Interviewer: The target is a gelsolin-like domain-containing protein from Nematocida: MDWSDYFNTYMKMPGIIRQAALIYESSVIANESTDTFLDKRAIRRLWQKKKPKDSVIIGGAKYLYIRDIVDEQDGYSISLYQKVKDDSDDPEEANVMFVSCMDNLLWVGTFNNNQKTQVISFMEPISSHIFAHIVQNEE

The starting design is a 68-residue minibinder: SKKKRKLRKKLEKELEKLKERAQEIKANFQAETGGMDEVPEKIRENFDRQMKEIFKKMYKVLRKLRKL

Backbone model:
Amino acid sequence: MDWSDYFNTYMKMPGIIRQAALIYESSVIANESTDTFLDKRAIRRLWQKKKPKDSVIIGGAKYLYIRDIVDEQDGYSISLYQKVKDDSDDPEEANVMFVSCMDNLLWVGTFNNNQKTQVISFMEPISSHIFAHIVQNEE
Amino acid sequence: SKKKRKLRKKLEKELEKLKERAQEIKANFQAETGGMDEVPEKIRENFDRQMKEIFKKMYKVLRKLRKL
Repeated sequence: MDWSDYFNTYMKMPGIIRQAALIYESSVIANESTDTFLDKRAIRRLWQKKKPKDSVIIGGAKYLYIRDIVDEQDGYSISLYQKVKDDSDDPEEANVMFVSCMDNLLWVGTFNNNQKTQVISFMEPISSHIFAHIVQNEE
Repeated sequence: SKKKRKLRKKLEKELEKLKERAQEIKANFQAETGGMDEVPEKIRENFDRQMKEIFKKMYKVLRKLRKL
């Protein structure tokens, strides 16, 4: 499966999901406006979901774990993180990050909290369907 | 072979049609849900159903293309 083509076809909402990346294990395999967003340390931190995570630093900004909207089980989870406010932050910029774990695949995206219901209603079904197909086609 | 090349072109055309449909589903969802405090269950269920069908068809076409 060509994950870059999949990401570009199904996983973008331009102007709504701002910074986004698709990560396989330790490598970014597709992205949108993320050149300085994710480094190796950040990716490693996002994979540590087996234990409670308090925060992660991404693109020079600190994000605090809020909750799982899909609790981790069998390699599948969806978590939300809140950006720590900076005095110079534009209130219209992205201030929440979702992290969807689908086996060995991570989907990370940022958005403004005022668009949360639209974003979650979009990405949650997609994550579920991707995970189901990964498990079905493991061979 | 000429048969394999015809089948590949047919499958590639089907894949492009599925991608176009997926973009239409996404655009409609984005337009319907913009500015809502909550997404109605019926709209969410419809989007889930449409994306599930598109993913299923796309995976099937991609699998066939790999075998050619």

Where do they meet?

Designer: Two binder helices and their connecting loop lie against target residues Tyr6 to Ile16 and Thr117 to His133. Every structure and binding outcome here is computed rather than measured. Each mutant is compared with the reference, the best design so far.

Interviewer: The binder's loop residue Glu38 grazes target Thr117. Is Glu38→Asp an improvement?

Designer: No, it's predicted to be a large step backward, with no reliable pose. Aspartate keeps the charge on a shorter side chain, and so faint a contact doesn't explain the drop.

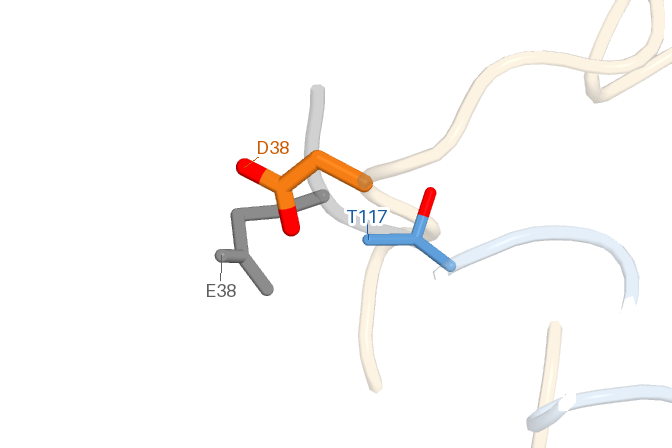
Glu38→Asp overlaid on the reference pose near target Thr117, with the old side chain gray, the new one orange and the target's residues blue. Here and below, any dashes link polar atoms that lie close in one sampled model; the description keeps to bonds found in a majority of the models.

Interviewer: Binder Gly34 brushes target Gln118, and binder Phe47 rests on target Phe122. Is Gly34→Lys with Phe47→Leu neutral?

Designer: No, it's predicted to be detrimental. The mutant's placement is uncertain. Lost aromatic packing or a less flexible loop could be responsible, but the mutations can't be judged separately.

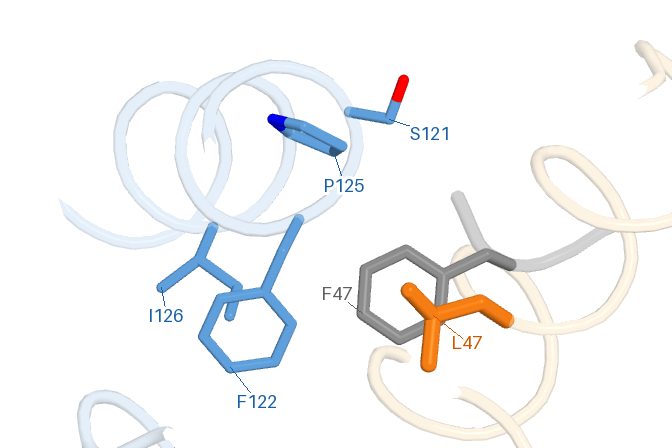
Phe47→Leu beside target Phe122, Pro125 and Ile126.

Interviewer: Asp48, in the binder's second helix, touches target Pro125 and hydrogen-bonds to His129. Is Asp48→Tyr worth making?

Designer: Probably not; binding is predicted to fall. No dependable pose emerges, though a bulky ring may be unable to reproduce aspartate's short-reach hydrogen bond.

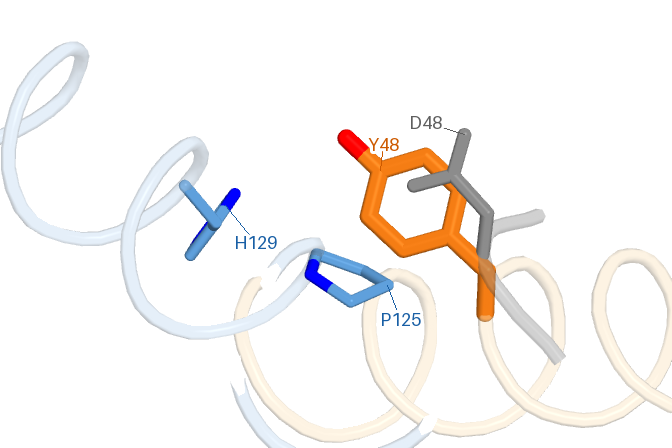
Asp48→Tyr with target Pro125 and His129.

Interviewer: Further along that helix, Phe55 nestles among target Tyr6, Tyr10, Ile126 and His129. Does Phe55→Gln compromise recognition?

Designer: Yes, predicted recognition is severely compromised. The new contacts are uncertain, but a polar amide is probably a poor replacement for a ring in this largely hydrophobic patch.

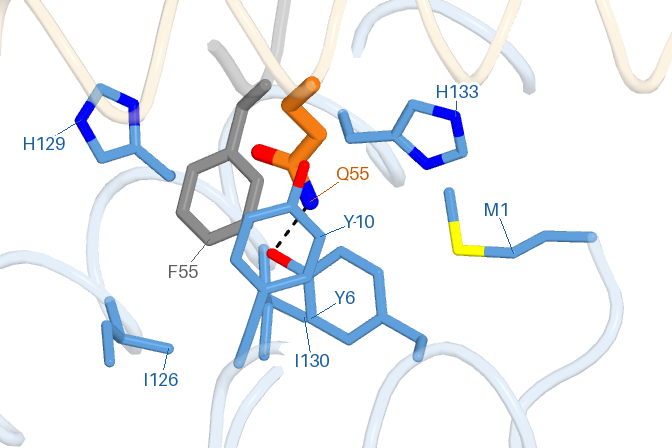
Phe55→Gln among target Tyr6, Tyr10, Ile126 and His129.

Interviewer: Lys26, in the binder's first helix, hydrogen-bonds to the target backbone at Thr9 and Lys12 and lies against Tyr10 and Phe122. Does Lys26→Leu diminish binding?

Designer: No, predicted binding is enhanced, and this becomes the reference. Leucine keeps both aromatic contacts without the hydrogen bonds. Nonpolar packing may compensate in this particular background.

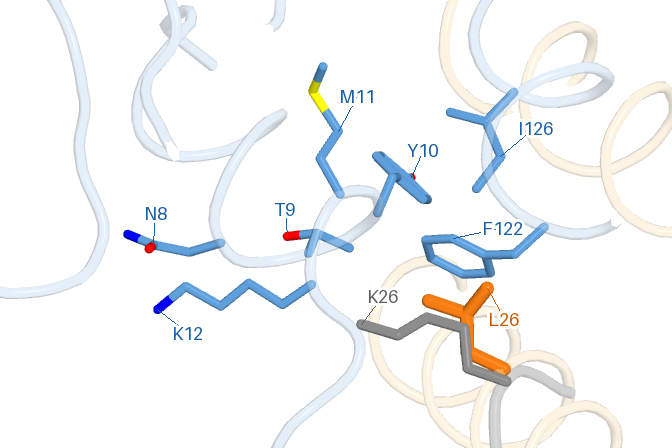
Lys26→Leu near target Thr9, Tyr10, Lys12 and Phe122.

Interviewer: Binder Gln30 touches target Met13 and Ile16 and hydrogen-bonds to Gln118 and the Pro14 backbone. Binder Ile54 skims target Tyr10. Is Gln30→Phe with Ile54→His an improvement?

Designer: Yes, a predicted improvement, and both carry forward. Phe30 meets target Met13 and Phe122, keeping its backbone bond to Gln118, while His54 packs against and hydrogen-bonds to target Tyr10. Either mutation, or both, could supply the gain.

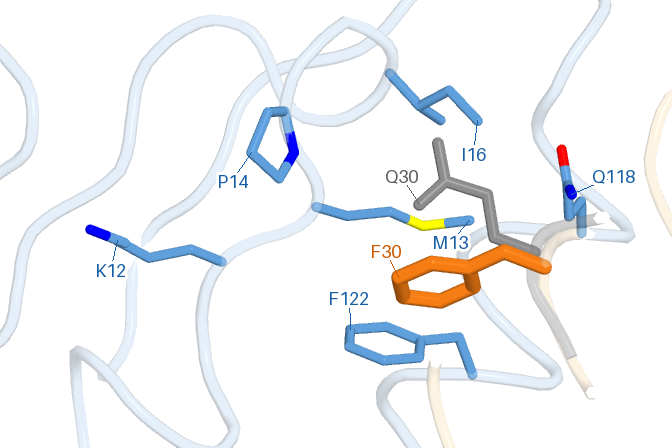
Gln30→Phe among target Met13, Ile16, Gln118 and Phe122.

Interviewer: Ala22, in the binder's first helix, sits against target Tyr10. Is Ala22→Ile neutral?

Designer: No, it's predicted to be highly detrimental. Isoleucine still touches that tyrosine, but binder Met51 loses contact with it and other contacts shift. The branched side chain may crowd a tight spot.

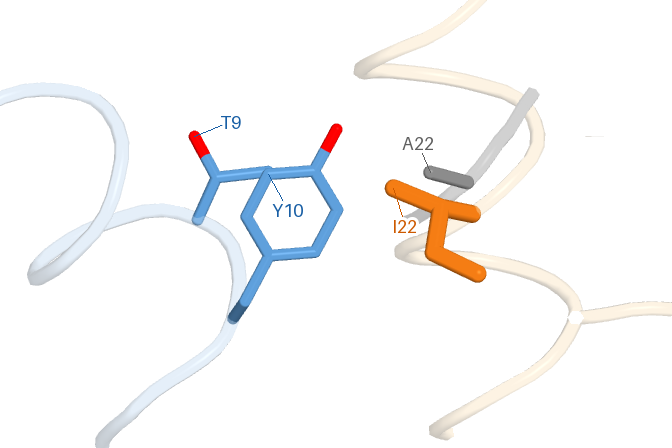
Ala22→Ile beside target Thr9 and Tyr10.

Interviewer: Arg63, late in the binder's second helix, has no lasting target contact. Is Arg63→Pro worthwhile?

Designer: Not for binding; no change is expected, so the reference stays. Proline makes no stable contact either. It usually disrupts helices, but this position may be too peripheral to matter.

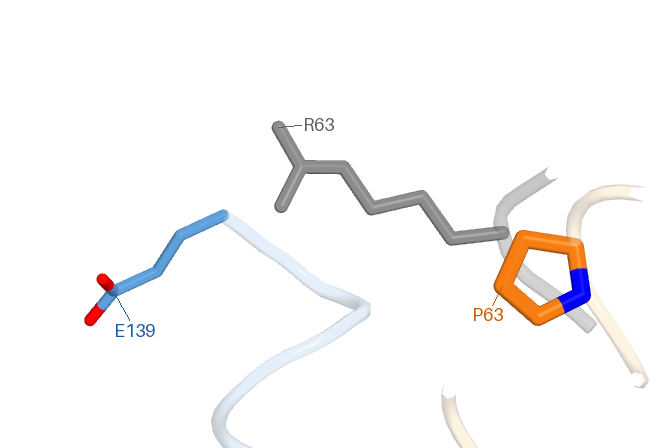
Arg63→Pro with target Glu139.

Interviewer: Binder Leu26 lies against target Tyr10 and Phe122. Does the reversal, Leu26→Lys, compromise recognition?

Designer: No, predicted recognition improves greatly, making this the reference. Lysine again bonds to the target backbone at Thr9 and Lys12 and touches Phe122. Binder Lys19 also regains a salt bridge to target Asp5. With Phe30 and His54 now in the binder, the preference may depend on neighbors, though the contacts don't establish why it flips.

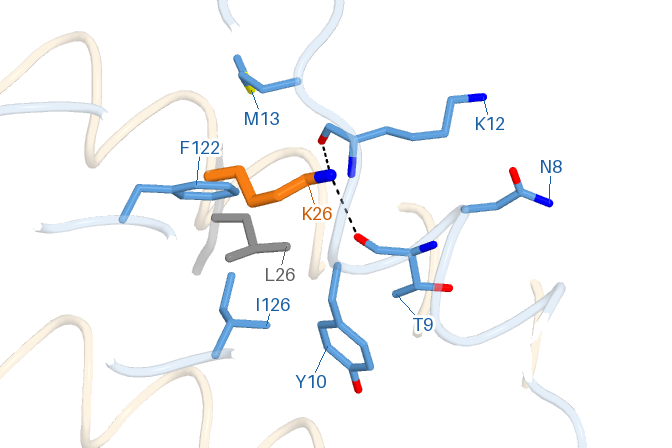
Leu26→Lys near target Thr9, Tyr10, Lys12 and Phe122.

Interviewer: Met58, in the binder's second helix, covers target Asp5, Thr9 and Tyr10. Is binding diminished by Met58→Phe?

Designer: No, it's predicted to be about the same, and methionine stays. The ring keeps those contacts and adds target Tyr6, suggesting that either large side chain fills the space adequately.

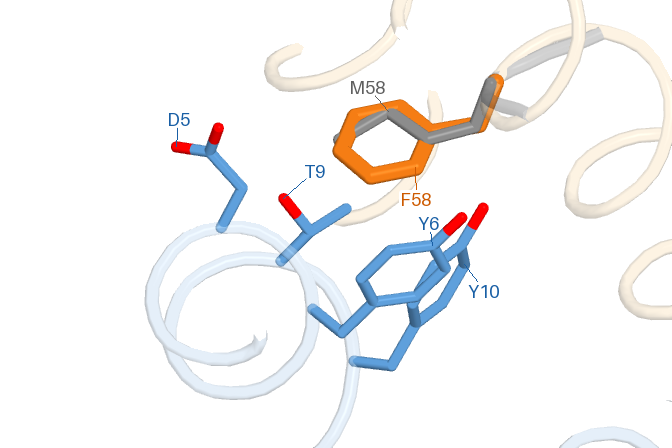
Met58→Phe against target Asp5, Tyr6, Thr9 and Tyr10.

Interviewer: Binder Thr33 touches and hydrogen-bonds to target Gln118, while binder Lys52 leans on target His129. Does Thr33→Asp with Lys52→Leu improve on the reference?

Designer: No, it's a big predicted step backward. Leucine retains the histidine contact, but aspartate disengages, and binder Phe30 loses its backbone bond to target Gln118. That points toward Thr33→Asp, although no mutant isolates it.

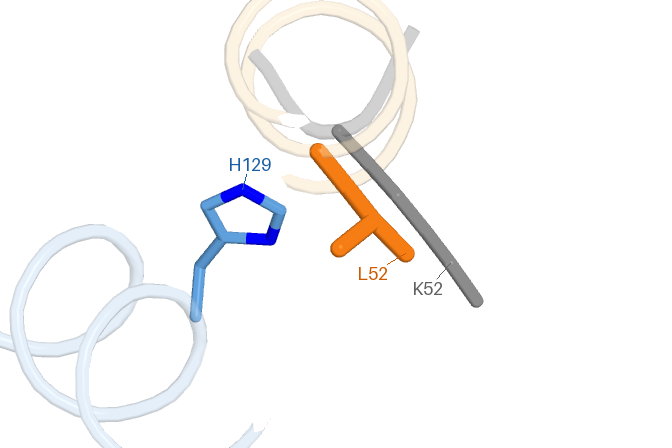
Lys52→Leu beside target His129.

Interviewer: In the binder's loop, Gly34 only just reaches target Gln118. Is Gly34→Leu neutral?

Designer: Yes, neutral in the prediction, and it isn't kept. Leucine makes the same marginal contact, so its bulk apparently adds little, and the loop doesn't seem to require glycine here.

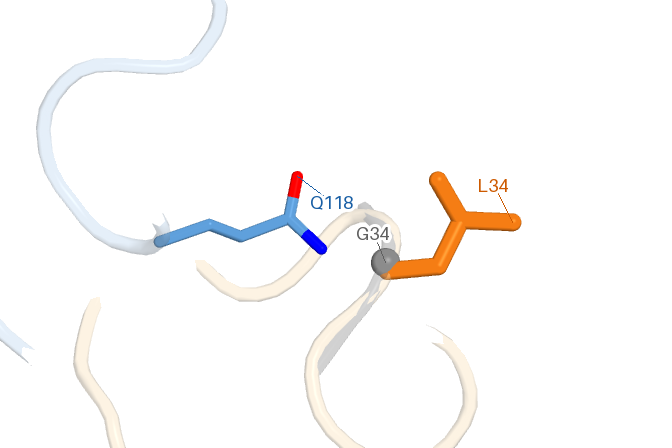
Gly34→Leu near target Gln118.

Interviewer: Tyr59, in the binder's second helix, rests on target His133 and hydrogen-bonds to Asn137. Is Tyr59→Ser worth it?

Designer: Not for binding; no change is expected, so tyrosine stays. Serine bonds to target Tyr6 instead, and binder Phe55 picks up target His129, perhaps offsetting the losses.

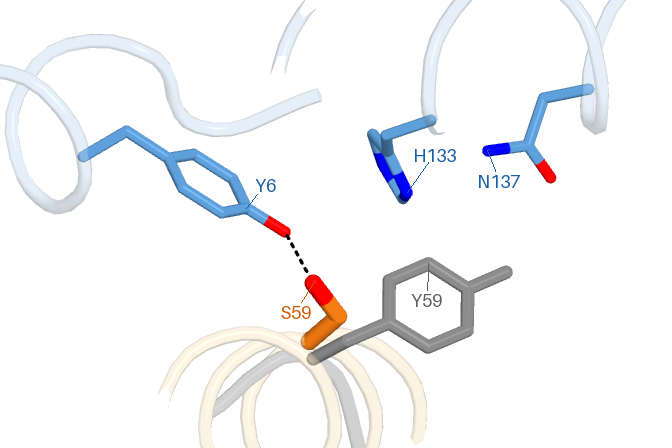
Tyr59→Ser with target Tyr6, His133 and Asn137.

Interviewer: The backbone of binder loop residue Asp37 hydrogen-bonds to target Thr117, and binder Lys52 touches target His129. Does Asp37→Leu with Lys52→Arg compromise recognition?

Designer: No, predicted recognition is unaffected, and the reference stands. Both contacts persist, probably because a backbone bond needs no particular side chain and arginine packs much like lysine.

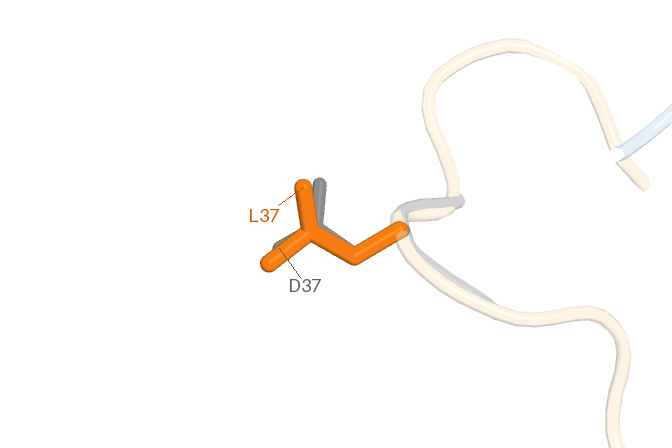
Asp37→Leu, with no target residue close enough to be drawn.

Interviewer: Back to binder Met58, lying across target Asp5, Thr9 and Tyr10. Does Met58→Gly diminish binding?

Designer: Yes, predicted binding is sharply diminished. Only a glancing contact with target Tyr10 remains. Glycine probably leaves a gap that methionine or phenylalanine fills, and it may also loosen the helix.

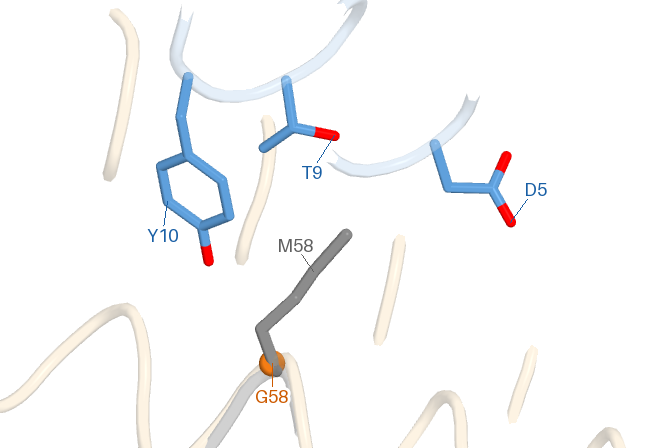
Met58→Gly beside target Asp5, Thr9 and Tyr10.

Interviewer: Binder His54 both contacts and hydrogen-bonds to target Tyr10. Is His54→Val an improvement?

Designer: No, it's a predicted step backward. Valine keeps the packing but cannot make the hydrogen bond, suggesting that histidine's polar ring contributes.

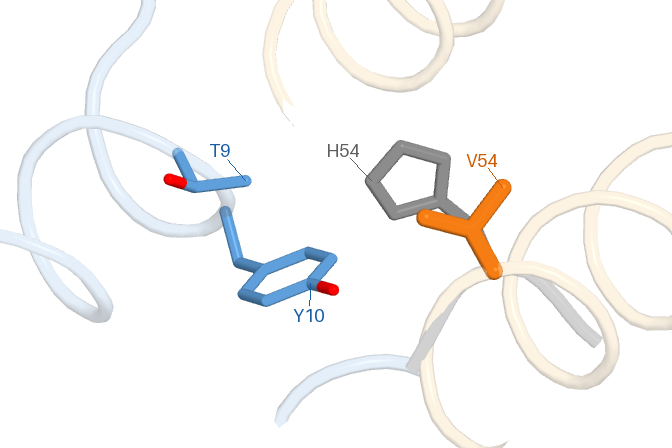
His54→Val near target Thr9 and Tyr10.

Interviewer: Which design ranks best overall?

Designer: The one carrying Gln30→Phe and Ile54→His, with Lys26 restored: SKKKRKLRKKLEKELEKLKERAQEIKANFFAETGGMDEVPEKIRENFDRQMKEHFKKMYKVLRKLRKL

Its predicted binding is far better than the starting design's, and its interface is modelled with confidence.

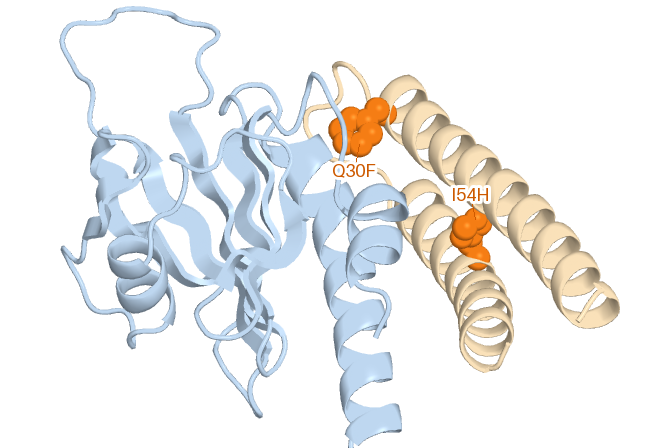
The final complex, with the target pale blue, the binder pale orange, and binder Phe30 and His54 as orange spheres.

Interviewer: So what does this target want from a binder?

Designer: The predictions favor large nonpolar side chains over the target's Tyr6 and Tyr10: phenylalanine at binder position 55, and methionine or phenylalanine at 58. Nearby, they favor a small residue at 22 and a hydrogen-bonding histidine at 54. Binder Phe30 and Phe47 cover target Phe122, though neither is assessed alone.

Around that core, the favored binder has Lys26 reaching the target backbone, at least alongside Phe30 and His54, with Thr33 bonding to target Gln118 and Asp48 to target His129. Binder positions 34, 37, 52, 59 and 63 tolerate some change. The predictions argue against crowding position 22, putting glutamine at 55, emptying 58, replacing Asp48 with a bulky ring and, for reasons the contacts leave open, shortening Glu38.